# A nanobody against a clostridial PadR-like regulator

The starting design is a nanobody that lays its three CDR loops along a glutamate-rich helical face of a PadR-like transcriptional regulator from Clostridium. All structures and outcomes here come from computation, and none has been confirmed by experiment.

Target: MSIKDFIPMSETAYYILLSLTEERHGYAVMQYVSKLTNERINLGPGTLYGTLSKLEKTDLVMITKQENKRKYYKITEQGEEVLEAEIQRIEELYTNGREVFSNGRK

Starting nanobody: QVQLVESGGGLVRTGGSLRLSCAASGSSILFDRPKWYRQAPGLQREWIATITVLRGTKYASSVEGRFTGSRENEETVYLYLNNLEPEDTAVYYCEVYNYYREVSYWGQGTQVTVSS

Backbone model:
Amino acid sequence: MSIKDFIPMSETAYYILLSLTEERHGYAVMQYVSKLTNERINLGPGTLYGTLSKLEKTDLVMITKQENKRKYYKITEQGEEVLEAEIQRIEELYTNGREVFSNGRK
Amino acid sequence: QVQLVESGGGLVRTGGSLRLSCAASGSSILFDRPKWYRQAPGLQREWIATITVLRGTKYASSVEGRFTGSRENEETVYLYLNNLEPEDTAVYYCEVYNYYREVSYWGQGTQVTVSS
């Protein structure tokens, strides 16, 4: 498996993975993503659990425990590498965009 | 492009300690997983440590317990070399990797010499 197989990430997958740099159950993921994006992204349960399932199947997140019938998730080491690589990709996109606009006319 | 500068090398006696520094020139390396390598004369470059954000620093078995890596800020990481032995004599390098450009950026290295 190569890191390149996982990028670019969808925006939804990116934010779910980012939220799981700390251990969270699904409802907490929805709350965290909504708060972080100032309510621009409000995940529904279908999108959330579909994405969590895909991330788990590809070993980017893992289930760390179950308490009171809630599954808790956290990013794996492979998930961290993918997340860091995606951020590097985004940094280049942002930097190049900013440079072009900064050198443009008024 | 990232410009890396290692510093802190020098001559020390067996059992001594040094702190190596790797500084990016005006660039963040927070997400670039800085790594420390060393190369003794006539040998292949050896990986020593990887500094991560979420899981701490990982070490090669040859230095674990004696060397400690840390991050000062988004531009600077350290490698503390303790209980040094003559076999630790080498040029020490830091490296970052840019996935999107598929290129490594290396510093020039800093010499560590351990006398008996």

Numbering is sequential along each chain, with no antibody scheme. The binder's R33 (CDR1), R55 and K58 (CDR2) pair with the target's E77, E80, E81 and E84. CDR3 reaches the target's I3 and K4 as well as A85 to E92, and target Q88 hydrogen-bonds to both CDR1 and CDR3. Below, mutated residues are always the binder's and their partners the target's.

## The helical face from E77 to Q88

Trial 1 is K58R, at a CDR2 lysine that forms a salt bridge with E77. The variant should bind about as well as the starting design, which stays in place. Arginine makes the same bridge, so either positive side chain seems to serve.

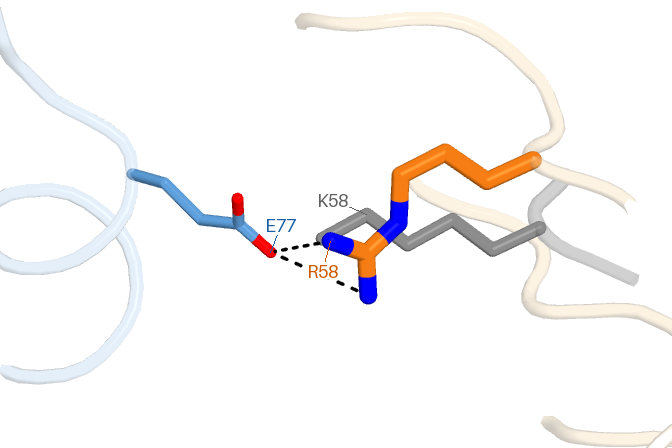
K58R beside target E77, with the old side chain gray, the new one orange and the target blue. In every panel, a dashed line is a polar contact in that particular model; the discussion ignores those that don't recur across predictions.

Trial 2 combines Y97R and Y99W in CDR3. Y97 only grazes Q88, while Y99 rests against I3 and A85 and bonds to Q88 through its backbone. Binding is likely to be better, and the pair is carried forward. W99 keeps the I3 contact and the backbone bond, and R97 adds its own backbone bond to Q88. A firmer hold on that glutamine may explain the gain, though neither mutation can take the credit alone.

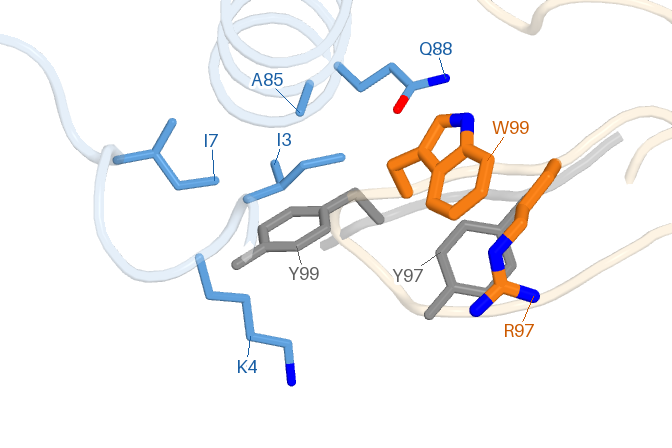
Y99W and Y97R with target I3, K4, I7, A85 and Q88.

Trial 3 is G56R, at a CDR2 glycine with no lasting target contact. It is expected to lower affinity and is set aside. The arginine finds no partner, while binder R55 loses a bond to the T76 backbone and R97 its bond to Q88. In this setting, the new side chain seems to disturb the fit without adding anything.

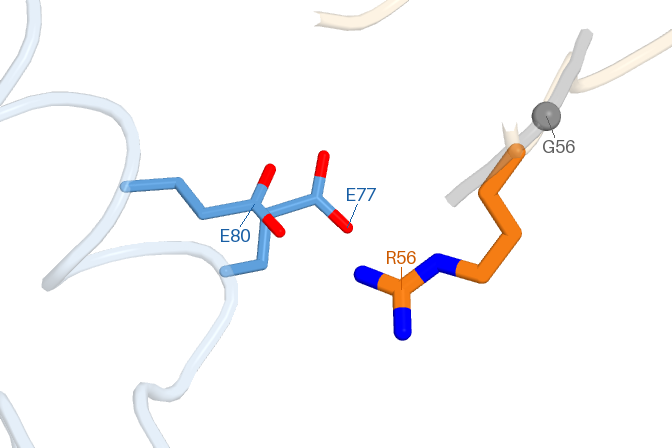
G56R with target E77 and E80.

Trial 4 brings together F31L, R55K and N98D. F31 lies against E84 and I87 and bonds to Q88, R55 bridges to E80 and bonds to the I75 and T76 backbone, and N98 leans on Q88. The model says the set likely diminishes binding greatly. It cannot place the binder reliably, so there are no new contacts to interpret and no single mutation to blame.

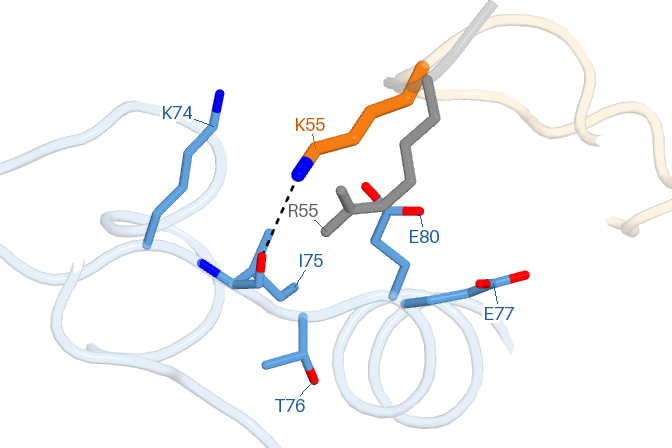
R55K with target K74, I75, T76, E77 and E80.

Trial 5 is N98T alone, at the asparagine resting on Q88. Interaction is predicted to be strongly disfavoured. Threonine hardly reaches Q88, and the flanking R97 and W99 both lose their backbone bonds to it. Branching close to the backbone may distort this stretch of CDR3.

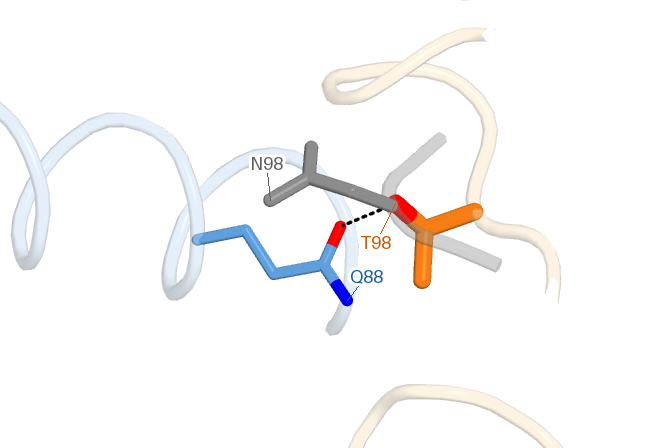
N98T beside target Q88.

Trial 6 makes F31Y, V53S and E102F. F31 contacts E84, I87 and Q88, V53 brushes E80, and E102 forms a salt bridge with K4. As a binder, the variant likely ranks far below the best design so far. Again no dependable binding mode emerges, which leaves the cause open.

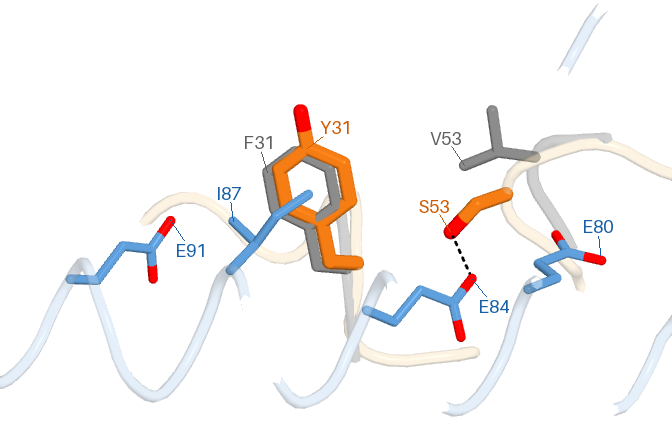
F31Y and V53S with target E80, E84, I87 and E91.

## The two ends of the site, T21 and R89

Trial 7 combines D32Y, G56R and Y100L. D32 hydrogen-bonds to Q88, G56 has no steady partner, and Y100 sits against I7 and R89. This variant should bind more tightly, and it becomes the best design so far.

L100 nestles among Q88, R89 and E92 and makes a backbone bond to K4, while Y32 touches E84 and Q88 only lightly. R56 now bonds to the T21 backbone and pairs with E22, despite the like charge of K74 nearby. Binder R33 gains contact with E80 and trades its E84 salt bridge for a backbone bond, and binder V53 meets T21. Since G56R alone fared worse, the other mutations may seat the binder where the arginine can find partners.

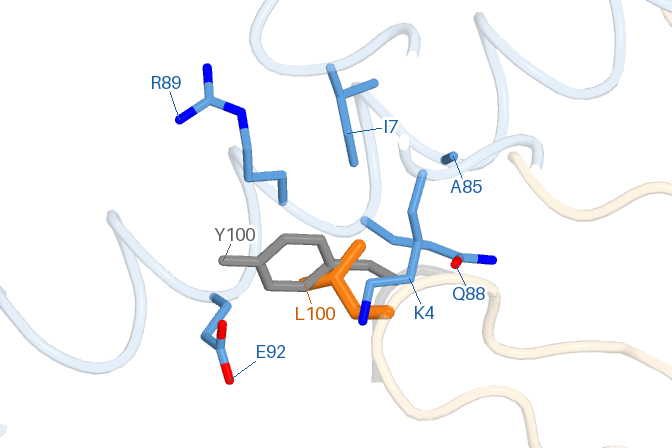
Y100L with target K4, I7, A85, Q88, R89 and E92.

Trial 8 pairs F31M with R56P. F31 now rests on I87, and R56 holds T21 and E22. Binding is likely to be much poorer. Methionine keeps the I87 contact and adds a backbone bond to Q88, but proline engages nothing, and the new R33 and V53 contacts from trial 7 disappear. Losing the arginine's anchorage is a plausible cause, although the pair is not separated.

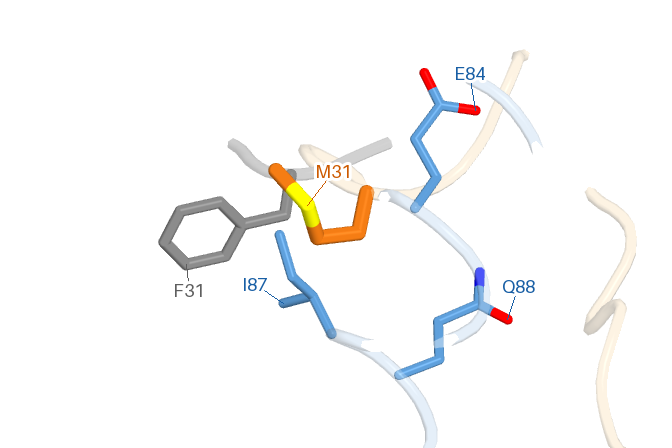
F31M with target E84, I87 and Q88.

Trial 9 is V53L, at the valine between T21 and E80. It is expected to lower affinity. Leucine reaches E80, L83 and E84, with a backbone bond to E80, but leaves T21. Binder L54 loses E22, and R56 its bond to T21. The longer side chain apparently draws CDR2 away from that edge, so extra contacts do not necessarily help.

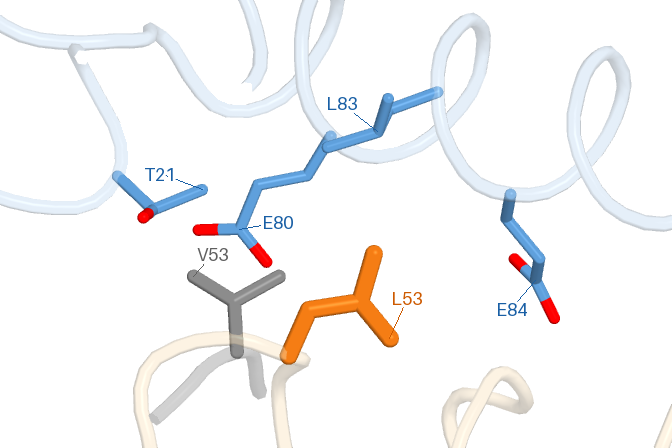
V53L with target T21, E80, L83 and E84.

Trial 10 makes L54P and R97G. L54 lies against T21 and E22, and R97 has its backbone bond to Q88. According to the model, the pair likely weakens binding severely. P54 only skims E80 and G97 only skims Q88. Proline restricts a backbone and glycine loosens it, so either could upset its loop.

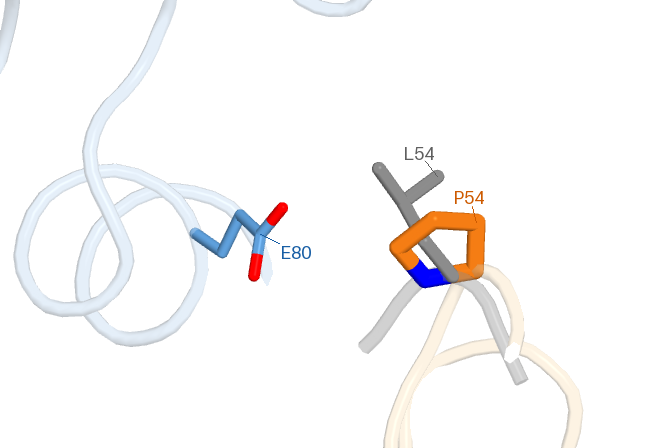
L54P with target E80, the old binder laid onto the new pose.

Trial 11 combines L54F, R56I and E102T. L54 and R56 both engage T21 and E22, and E102 touches K4. Interaction is predicted to be heavily disfavoured. The binder shifts, with F54 against T21, E80 and E84, and neither I56 nor T102 keeps a partner. Removing charged residues from both ends of the site may let it slide.

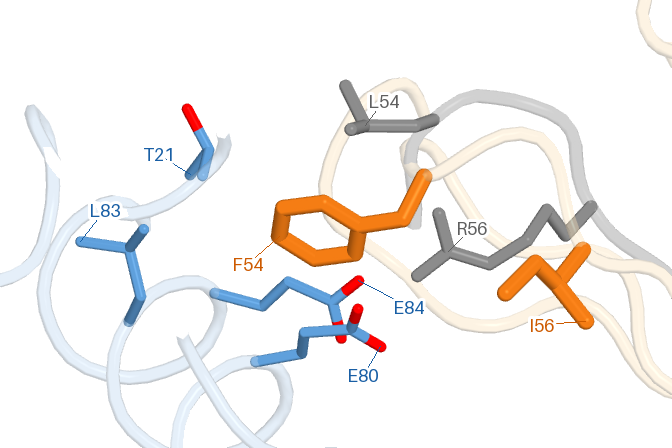
L54F and R56I with target T21, E80, L83 and E84, the old binder laid onto the new pose.

## CDR1 and CDR3 around Q88

Trial 12 is Y32E with W99I. Y32 grazes E84 and Q88, whereas W99 by now covers I3, E81, E84 and A85 and hydrogen-bonds to E84 and Q88. The variant likely ranks far below the best design so far as a binder. Isoleucine retains only I3, and E32 scarcely meets Q88. The loss of the broad indole ring probably matters, and another negative charge near E84 may add to the cost.

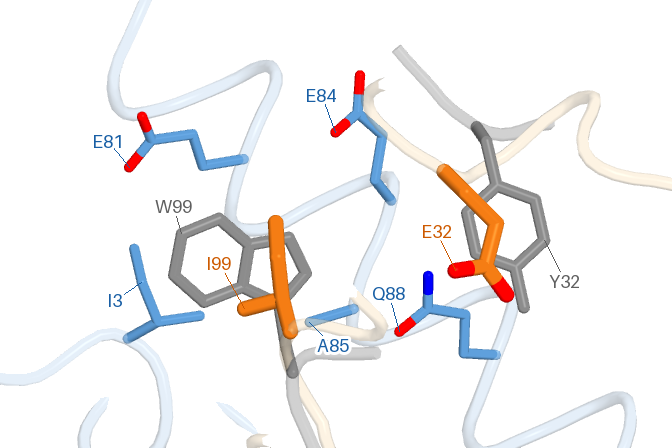
W99I and Y32E with target I3, E81, E84, A85 and Q88.

Trial 13 is L100N, at the leucine that contacts Q88, R89 and E92 and bonds to K4. The variant should bind less tightly. Asparagine touches R89 and hydrogen-bonds to E92, but gives up Q88 and K4. Leucine seems better suited to lying against the nonpolar stems of these long side chains.

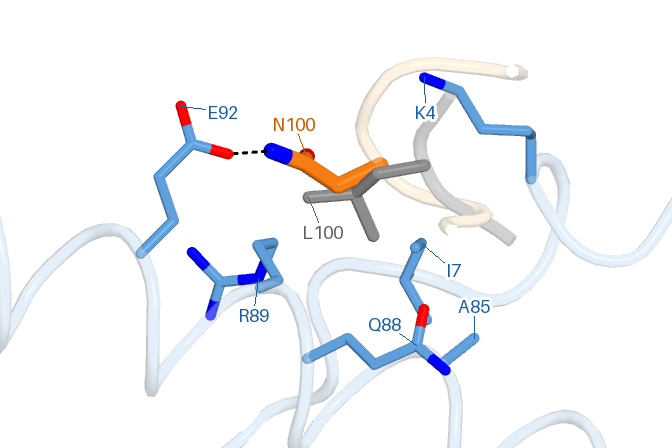
L100N with target K4, I7, A85, Q88, R89 and E92.

Trial 14 is R101K, at an arginine bridged to E92. Binding is likely to be comparable, and R101 stays. Lysine makes no persistent contact, which suggests that this bridge contributes little.

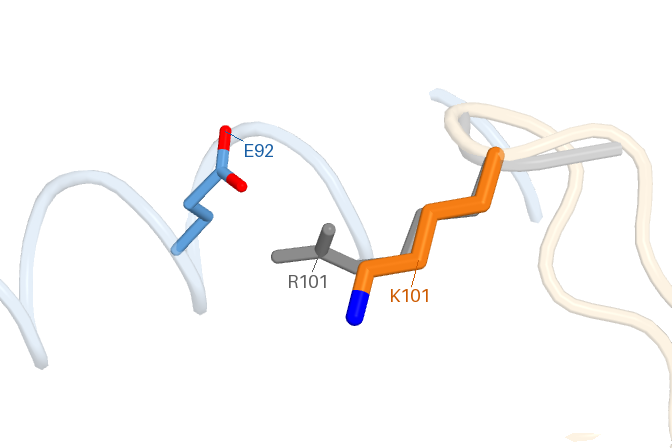
R101K beside target E92.

Trial 15 makes Y32H, V53T and L100Q. Y32 lightly touches E84 and Q88, V53 contacts T21 and E80, and L100 engages K4, Q88, R89 and E92. The set is expected to lower affinity sharply. H32 leans on Q88, T53 bonds to E84, and Q100 touches R89 and bonds to the A85 backbone. As in trial 13, new hydrogen bonds apparently fail to make up for lost packing, though three changes share the result.

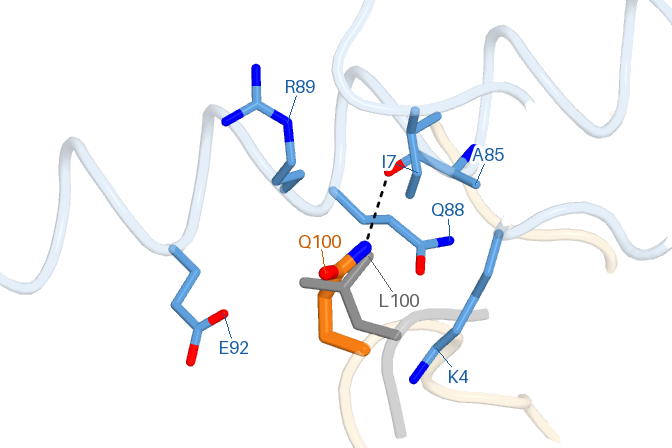
L100Q with target K4, I7, A85, Q88, R89 and E92.

Trial 16 is N98D alone, at an asparagine that now only brushes Q88. From what the model says, it likely enhances binding, and it is kept. Aspartate touches Q88 just as lightly, so its own contacts do not explain the gain. Elsewhere, binder F31 reaches E91, Y32 settles on Q88, and R33 swaps a salt bridge with E81 for one with E84. The effect may be indirect, through loop shape, and it suggests that trial 4 suffered from its other mutations or its different background.

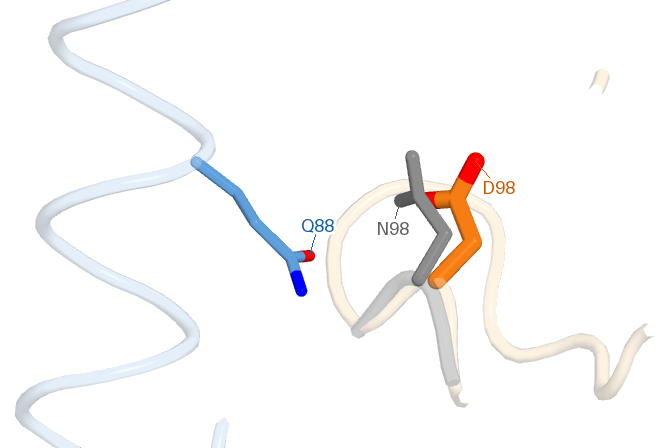
N98D beside target Q88.

## The final interface

The best design overall carries D32Y, G56R, Y97R, N98D, Y99W and Y100L. It is predicted to bind far better than the start, with a confidently modelled interface.

Final nanobody: QVQLVESGGGLVRTGGSLRLSCAASGSSILFYRPKWYRQAPGLQREWIATITVLRRTKYASSVEGRFTGSRENEETVYLYLNNLEPEDTAVYYCEVRDWLREVSYWGQGTQVTVSS

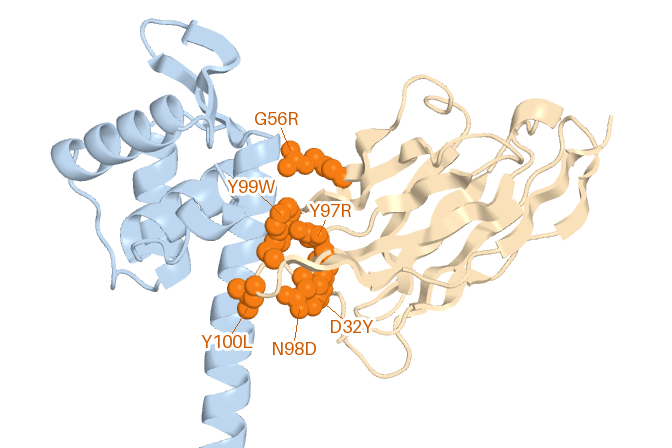
The whole final complex, with the target pale blue, the binder pale orange and the side chains that differ from the start as orange spheres.

The predictions favor positive charge facing the target's E77, E80 and E84, supplied by R33 and by lysine or arginine at binder position 58. They favor a CDR3 whose backbone bonds to Q88 from positions 97 and 99, with aspartate between them, a large aromatic at 99 over I3 and A85, and leucine at 100 against Q88, R89 and E92. In CDR1, F31 covers I87 and E91 and Y32 rests on Q88. In CDR2, the preferred arrangement is a compact V53, L54 against T21 and E22, and R56 bonded to T21, though that arginine appears only in a winning design with Y32 and L100. Position 101 tolerates lysine.

The predictions argue against threonine at 98, a polar amide at 100 and a longer side chain at 53. Less certainly, since these changes came in combinations, they also discourage proline in CDR2, glycine at 97, a smaller residue at 99 and replacement of F31 or E102.